Reshaping a minibinder against a Roadblock/LAMTOR2 domain protein

An aspartate in a loop of the target, flanked by an arginine and a glycine, is the landmark of this binding site. Beside it lies a helical surface rich in alanine and glycine, with charged residues at one end. The target is a Roadblock/LAMTOR2 domain-containing protein from Actinomycetes, and the binder is a 94-residue miniprotein.

Target sequence: MASDDDSELIAVMRALREQVVGVTDVAVATRDGLLIAADSGEEVDLDRLAALAAATLGLASGGGAAVDRGVPGQVTLEYSSGYLAVRPVGSTALMVVLGDRGMDLAGFRAHAQAAVEGLGTLLAAEKVHAHTDI

Starting binder sequence: KKHRKEFREGRADMLAAPDDPDSMIAVLEKLAAKLENIELDAKAVKLPDGKTDVILKVTNKKTGRTEAVVLNADFPSFRATLFANFKLAVLNLQ

Predicted complex (target, then binder):
């Protein structure tokens, strides 16, 4: 059940899903795998997706350090039937998307940064208003 | 949606825990005790190079299925990554 703040987050995610052919689900979560909000089908196990995205980004972070290539900008996993992509959102959150086999990867690259920035701005604004959270 | 409250409370405990692997393991043990049919066997193992690995063995007591997690405590974002991997293991076993 979404709060009023979640409605703004959902609008950003919905815009990304509508702008990029083949993106089917979008969620934002904490880096430790708790779901914040999503624009997704009811069949998607969002709690597992959030945990998977966080674990994946954590592995990518360790991998970048291990090979001396810095921090992850994006992780994209290509499967036989689609894609899973993860991007950092600020220092404490992440965005995860699912795409079908036809996902427009170039379109995602073109629109994903604006979505990440929008989510980051909204999450930062929520933190300022909620002085007792965190 | 299953156990959402328990994971939220566990995250708060994890964020508040001291910055050592044994303290983080204790948080996960407390969390696991609240989860239906979940058994956690967790330990920190000191390696010869002075680094520490955390090993989680998460078992569904009803099915006997097990998920294993091995994570080096020197990993960037270790605290968040450890918690996320534990949550994923639990959900994969449910």
């Amino acid at each position: 059940m979404a709060s009023d703040d979640d409605s703004e987050l959902i609008a950003v995610m919905r815009a990304l899903r509508e702008q990029v052919v083949g993106v089917t689900d979008v969620a934002v979560a904490t880096r430790d795998g708790l779901l914040i909000a999503a624009d997704s089908g009811e069949e998607v196990d969002l709690d597992r997706l959030a945990a998977l995205a966080a674990a994946t980004l954590g592995l990518a972070s360790g991998g970048g350090a291990a090979v001396d290539r810095g921090v992850p900008g994006q992780v994209t996993l290509e499967y036989s039937s689609g894609y899973l992509a993860v991007r950092p959102v600020g220092s404490t959150a992440l965005m995860v998307v699912l795409g079908d086999r036809g996902m427009d990867l170039a379109g995602f690259r073109a629109h994903a940064q604006a979505a990440v920035e929008g989510l980051g701005t909204l999450l930062a604004a929520e933190k300022v208003h909620a002085h007792t959270d965190i | 949606k299953k156990h959402r409250k328990e994971f939220r409370e566990g995250r708060a405990d994890m964020l508040a825990a001291p910055d050592d692997p044994d303290s983080m393991i204790a948080v996960l043990e407390k969390l696991a005790a609240k989860l239906e049919n979940i058994e956690l066997d967790a330990k920190a193992v000191k390696l010869p190079d002075g680094k520490t690995d955390v090993i989680l063995k998460v078992t569904n007591k009803k099915t006997g299925r097990t998920e294993a997690v091995v994570l080096n405590a020197d990993f960037p974002s270790f605290r968040a990554t450890l918690f996320a991997n534990f949550k994923l293991a639990v959900l994969n076993l449910q």

All structures and binding effects here are computed, not measured, and may be mistaken.

The binder's third helix, from Ala80 to Asn92, lies across the target's Asp32 loop and the neighbouring helical surface. Its first helix supplies Arg4 and Arg11, which pair with target aspartates, while its loop residues Phe75 and Pro76 rest near target Gly62. Each round makes replacements in the reference, meaning the best design so far, and is judged against it. The starting binder is the first reference.

Round 1 tries Thr81Met + Leu88Met in the third helix. Thr81 rests on target Gly58, and Leu88 sits against target Arg48, Ala51 and Leu52. For this variant, the interface is predicted to bind far worse. Met81 still meets Gly58, while Met88 leaves Arg48 and Ala51 and lies against target Leu52 and Ala55. Flexible methionine may fit this patch less snugly than branched leucine, though either replacement could be responsible.

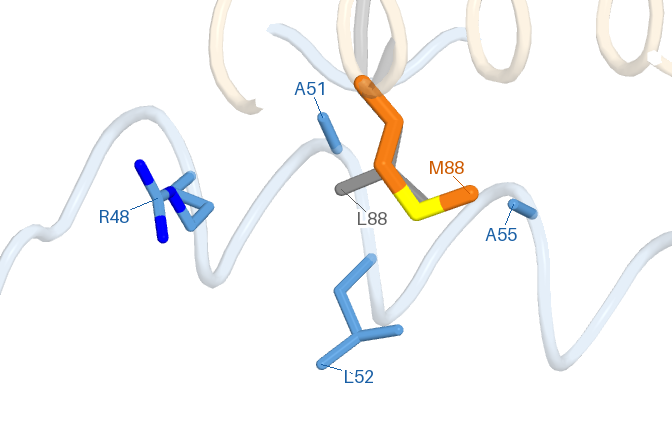
Leu88Met, with the old side chain in gray, the new one in orange, and target Arg48, Ala51, Leu52 and Ala55 in blue. In every panel, a dashed line is a polar contact in that particular model; the text counts only contacts that most of the models share.

Round 2 makes Phe83Leu + Ala84Leu in the same helix. Phe83 covers target Asp32 and Leu34, and Ala84 touches target Asp32 and Ala54. With the two leucines in place, predicted binding falls sharply. No reliable bound arrangement emerges, so new contacts cannot be read. Plausibly leucine is too large for the space that alanine occupies, and losing the aromatic ring may add to the cost.

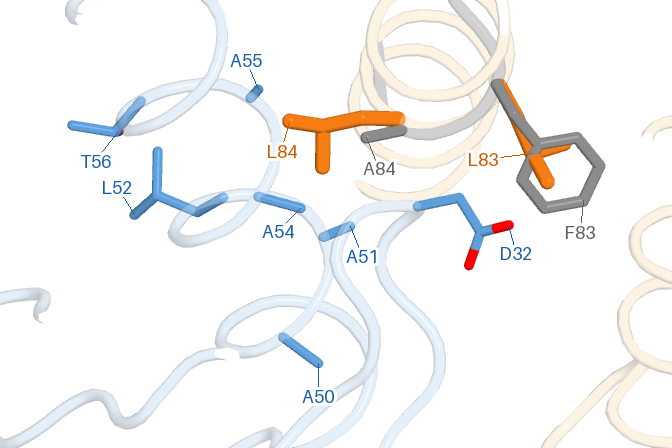
Phe83Leu + Ala84Leu laid onto the reference pose, with target Asp32, Ala50, Ala51, Leu52, Ala54, Ala55 and Thr56.

Round 3 turns to the first helix with Arg4Tyr + Arg11Lys. Arg4 forms a salt bridge with target Asp47, and Arg11 forms one with target Asp32 while lying against Thr30 and Leu34. Given these replacements, binding is expected to be greatly diminished. Tyr4 only grazes target Leu35. Lys11 keeps the Asp32 bridge and the Leu34 contact, loses Thr30, and hydrogen bonds to the backbone of target Asp133 and Ile134. Elsewhere, binder Phe75 reaches target Leu59 and binder Leu91 gains a backbone hydrogen bond to target Arg48. These gains apparently cannot make up for what the arginines supply.

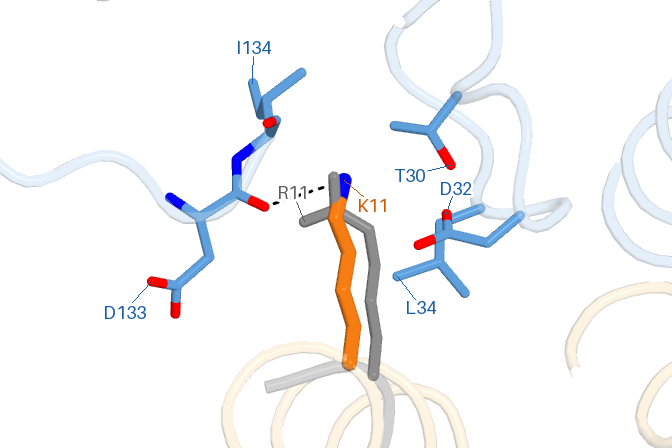
Arg11Lys, with target Thr30, Asp32, Leu34, Asp133 and Ile134.

Round 4 combines Leu15Pro + Ala84Glu. Leu15, in the first helix, just brushes target Asp32, while Ala84 sits against Asp32 and Ala54. Introducing the pair is predicted to lower binding severely, and the binder cannot be placed with confidence. Chemistry offers two possible reasons: proline interrupts a helix's backbone hydrogen bonds, and glutamate would bring bulk and negative charge next to Asp32.

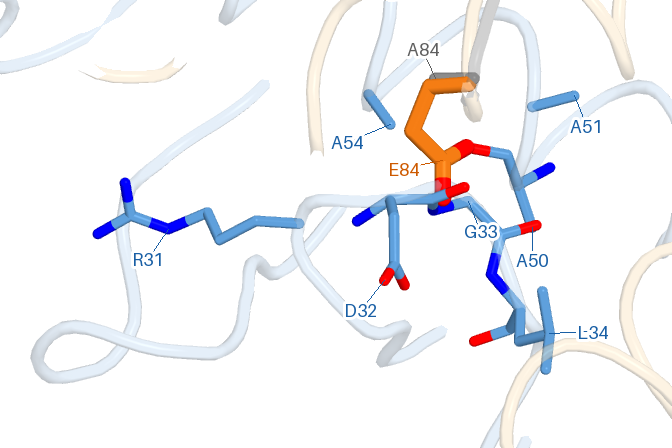
Ala84Glu laid onto the reference pose, with target Arg31, Asp32, Gly33, Leu34, Ala50, Ala51 and Ala54.

Round 5 tests Ala84Asn + Leu88Pro, changing the same alanine and the leucine that covers target Arg48, Ala51 and Leu52. There is reason to expect that this makes binding much weaker. Again the complex has no trustworthy structure. Proline probably distorts the third helix, and asparagine may crowd the target. Leucine, glutamate and asparagine at binder position 84 all accompany large losses, which suggests a size limit, although none is tested alone.

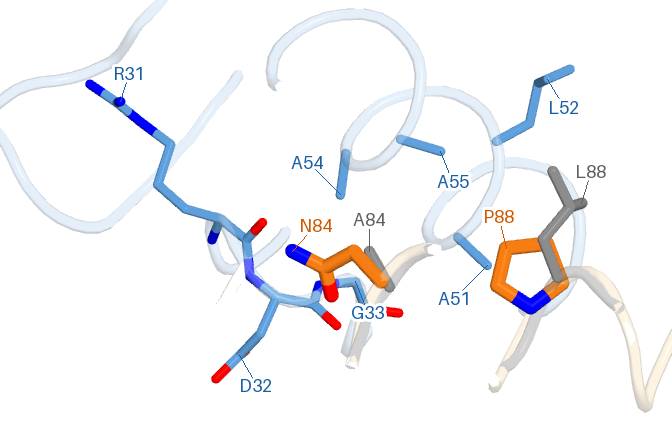
Ala84Asn + Leu88Pro laid onto the reference pose, with target Arg31, Asp32, Gly33, Ala51, Leu52, Ala54 and Ala55.

Round 6 uses Arg4Met + Arg11Lys, revisiting the arginines that pair with target Asp47 and Asp32. For this variant, the modelled interface binds far worse. Met4 hardly reaches Asp47, and Lys11 again holds target Asp32 and Leu34 without Thr30. Binder Met14 now touches Asp32 and the Phe75 and Leu91 gains of round 3 recur, but binder Pro76 loses target Ala65. The missing Asp47 salt bridge is a likely cause in both rounds, yet both also contain Lys11, so the effects cannot be separated.

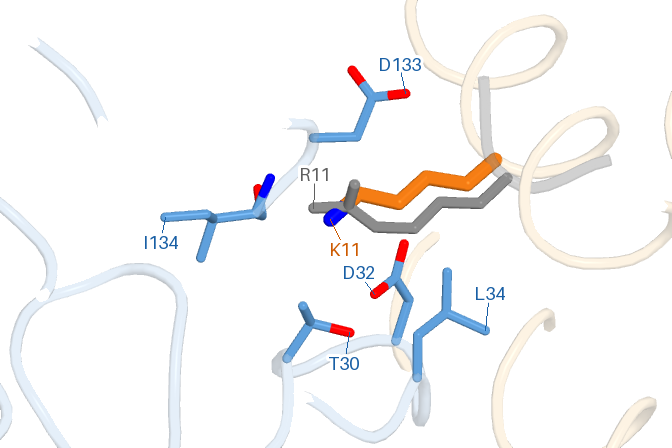
Arg11Lys in this variant, beside target Thr30, Asp32, Leu34, Asp133 and Ile134.

Round 7 brings Phe75Leu + Leu88Asn. Phe75 lies on target Gly62, and Leu88 on the patch around target Leu52. With these in place, computed binding drops steeply, and no dependable binding geometry is found. Asparagine is shorter and more polar than leucine, so it may lose hydrophobic contact without finding a hydrogen-bond partner. The share owed to Leu75 is unknown.

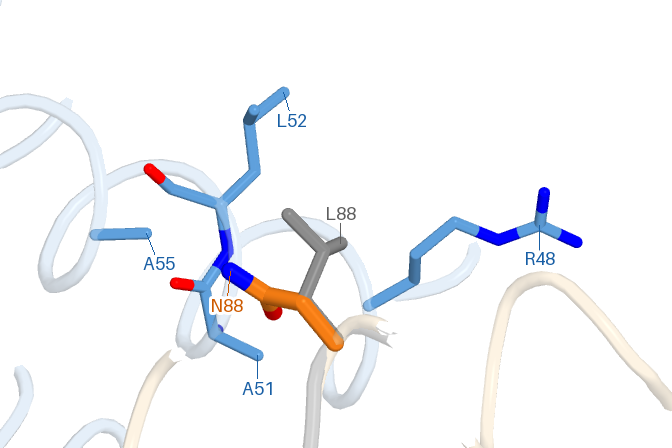
Leu88Asn laid onto the reference pose, with target Arg48, Ala51, Leu52 and Ala55.

Round 8 pairs Ala68Thr + Phe75Asp. Ala68, in the third strand, has no lasting contact with the target, and Phe75 touches target Gly62. Given this pair, the model expects improved binding. Thr68 stays out of the interface, Asp75 still meets Gly62, and binder Ala84 adds a contact with target Ala55. An aromatic ring seems unnecessary at position 75, but the contacts do little to explain the gain or assign it to either replacement. Both are carried forward in the new reference.

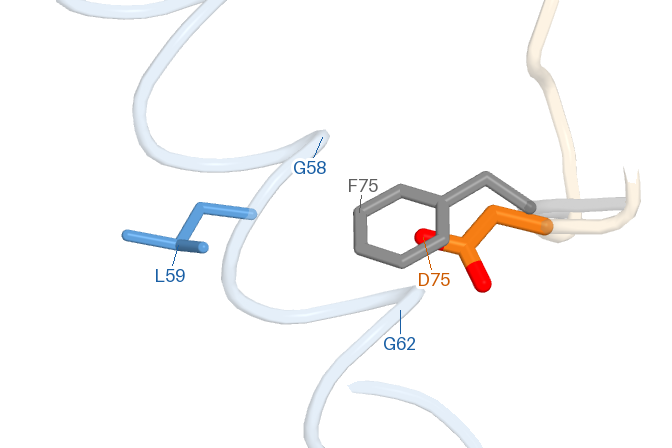
Phe75Asp, with target Gly58, Leu59 and Gly62.

Round 9 applies Lys46Pro + Ser77Asp. Lys46 is in the binder's first strand and Ser77 in the loop before its third helix, and neither steadily touches the target. Introducing them is predicted to raise binding. Pro46 makes no steady contact either, but Asp77 forms a salt bridge with target Arg31, and binder Pro76 settles against target Ser61, as it did at the start. The new charge pair is the likeliest reason, although an effect of proline on the fold cannot be excluded. This variant becomes the reference.

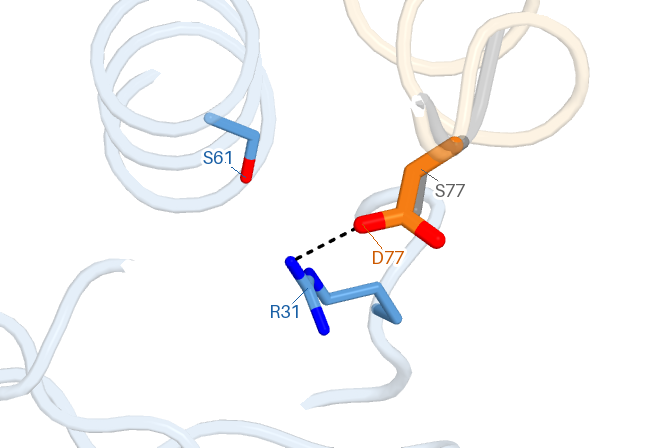
Ser77Asp, with target Arg31 and Ser61.

Round 10 tries Leu15Glu + Pro76Phe. Leu15 skims target Asp32, and Pro76 nestles against target Ser61, Gly62 and Ala65. There is reason to expect much weaker binding from this pair. Glu15 puts a negative charge close to Asp32, Phe76 has no stable contact, and binder Asp75 comes away from Gly62. Charge repulsion and a loop that has lost proline's rigidity could both contribute.

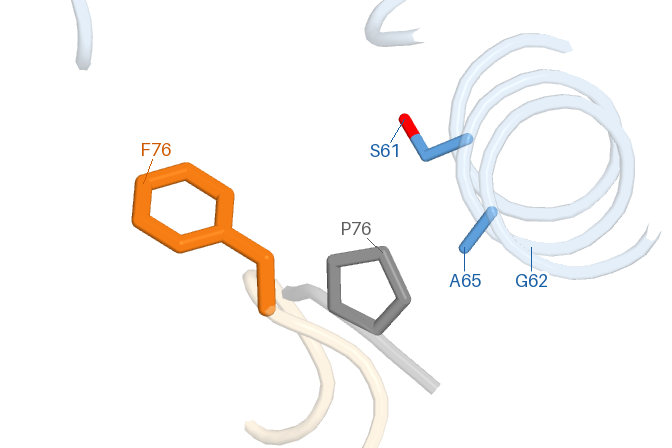
Pro76Phe, with target Ser61, Gly62 and Ala65.

Round 11 makes Ala80Lys + Leu91Ile in the third helix. Ala80 touches target Arg31 and Asp32, while Leu91 lies against target Asp47 and Arg48, with a backbone hydrogen bond to the latter. For this variant, the interface is computed to bind far worse. Lys80 keeps its neighbours and hydrogen bonds to the backbone of target Ser91. Ile91 keeps its packing but loses the hydrogen bond, and binder Pro76 loses target Ser61. Lysine may be unwelcome beside the positive Arg31, and isoleucine, which branches close to the backbone, may suit the helix less well.

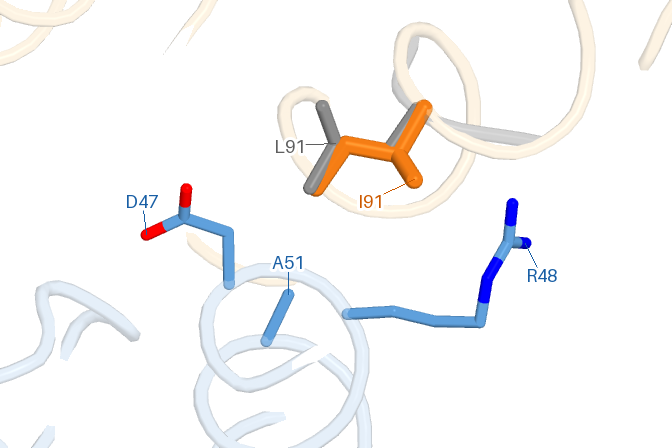
Leu91Ile, with target Asp47, Arg48 and Ala51.

Round 12 tests Lys5Glu + Pro76Asp. Lys5, in the first helix, has no regular partner on the target, whereas Pro76 contacts target Ser61, Gly62 and Ala65. With both in place, predicted binding falls. Neither new residue holds on to the target, and binder Asp75 again loses Gly62. That side chains as different as phenylalanine and aspartate lose the same contacts suggests that proline's shape matters here.

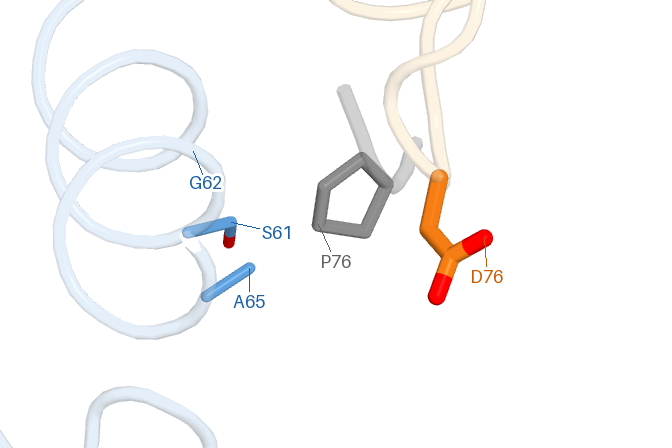
Pro76Asp, with target Ser61, Gly62 and Ala65.

Round 13 combines Arg11His + Pro76Thr, changing that proline and the arginine that spans target Thr30, Asp32 and Leu34. Given these replacements, expected binding is greatly diminished. His11 still touches Asp32 and Leu34, but it misses Thr30 and offers a hydrogen bond in place of the salt bridge. Thr76 makes no lasting contact, and binder Asp75 once more leaves target Gly62. The variant probably pays for loosening two parts of the interface at once.

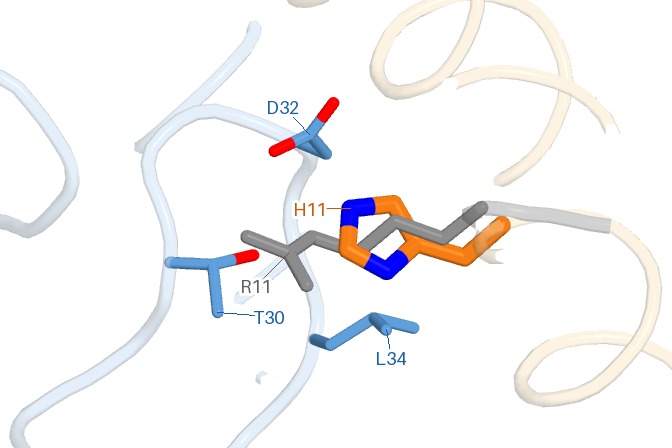
Arg11His, with target Thr30, Asp32 and Leu34.

Round 14 brings Phe83Trp + Leu88Phe. In the reference, Phe83 covers target Asp32 and Leu34, and Leu88 covers target Ala51 and Leu52. Introducing these larger side chains is predicted to lower binding substantially. Trp83 retains only Asp32, Phe88 adds target Arg48, and the whole binder shifts. Binder Arg4 loses its bridge to target Asp47, binder Arg11 loses target Thr30, and binder Asp75 loses target Gly62. The added bulk seems to push the binder out of position, so a local gain in contact can come with distant losses.

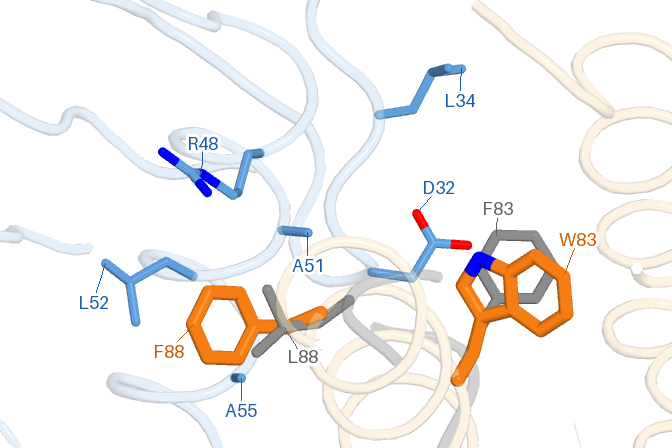
Phe83Trp + Leu88Phe, with target Asp32, Leu34, Arg48, Ala51, Leu52 and Ala55.

Round 15 applies Arg11Gly + Leu15Gln. Arg11 bridges to target Asp32, which Leu15 only brushes. There is reason to expect that this makes binding weaker. Gly11 scarcely meets target Asp32 and Leu34, and Gln15 remains at the fringe of Asp32. Meanwhile, binder Arg8 hydrogen bonds to the backbone of target Leu35, and binder Lys87 forms a salt bridge with target Asp47. Removing the arginine probably drives the loss, which these new links may cushion.

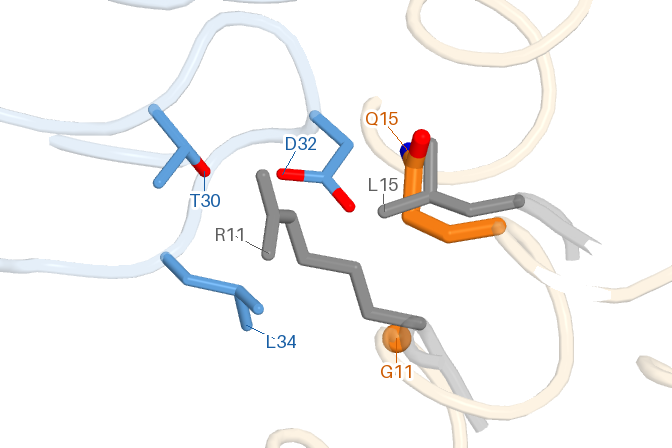
Arg11Gly + Leu15Gln, with target Thr30, Asp32 and Leu34.

Round 16 tries Ala80His + Lys87Val. Ala80 sits against target Arg31 and Asp32, while Lys87 touches target Ala51 and hydrogen bonds to the backbone of target Gly33. For this variant, the interface is predicted to bind about as well as before. His80 keeps alanine's contacts, Val87 rests on target Leu34 and Ala51, and binder Phe7 also reaches Leu34. The Gly33 hydrogen bond disappears, as does the one from binder Asn92 to target Arg48. New hydrophobic packing may roughly balance the lost polar contacts. The reference is unchanged.

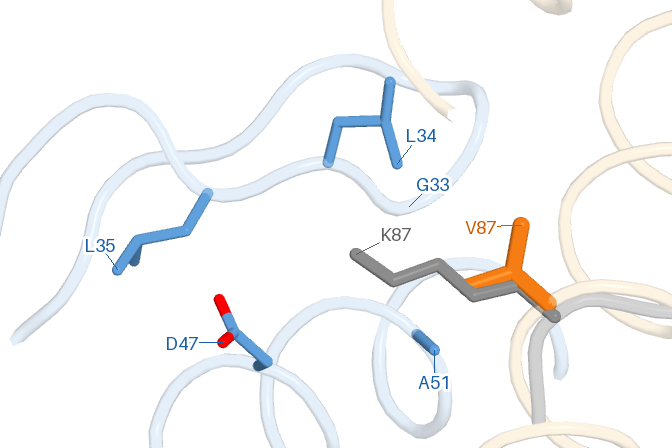
Lys87Val, with target Gly33, Leu34, Leu35, Asp47 and Ala51.

The best design overall is the reference from round 9, carrying Lys46Pro + Ala68Thr + Phe75Asp + Ser77Asp. It is predicted to bind far better than the starting binder, and its interface is modelled with confidence.

Final binder sequence: KKHRKEFREGRADMLAAPDDPDSMIAVLEKLAAKLENIELDAKAVPLPDGKTDVILKVTNKKTGRTETVVLNADDPDFRATLFANFKLAVLNLQ

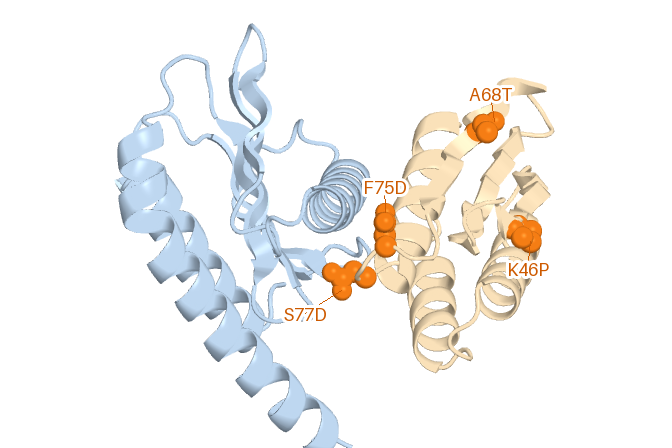
The whole final complex, with the target in pale blue, the binder in pale orange, and the side chains that differ from the start as orange spheres.

The predictions favor a binder that answers the target's charges: arginine at binder position 4 for target Asp47, arginine at 11 for target Asp32, and aspartate at 77 for target Arg31. They also favor a closely fitted third helix, with phenylalanine at 83 over target Leu34, a small alanine at 84 against target Ala54 and Ala55, leucine at 88 on target Ala51 and Leu52, and leucine at 91 beside target Asp47 and Arg48. In the binder's loop, proline at 76 appears to maintain the contact around target Gly62, and aspartate serves well at 75. Binder positions 80 and 87 allow some freedom, accepting histidine and valine together.

Because the replacements come in pairs, each single-position preference is an inference. Taken together, the predictions argue against extra bulk at binder positions 83, 84 and 88, proline within the contacting helices, negative charge beside target Asp32, and giving up the binder's Arg4, Arg11 or Pro76.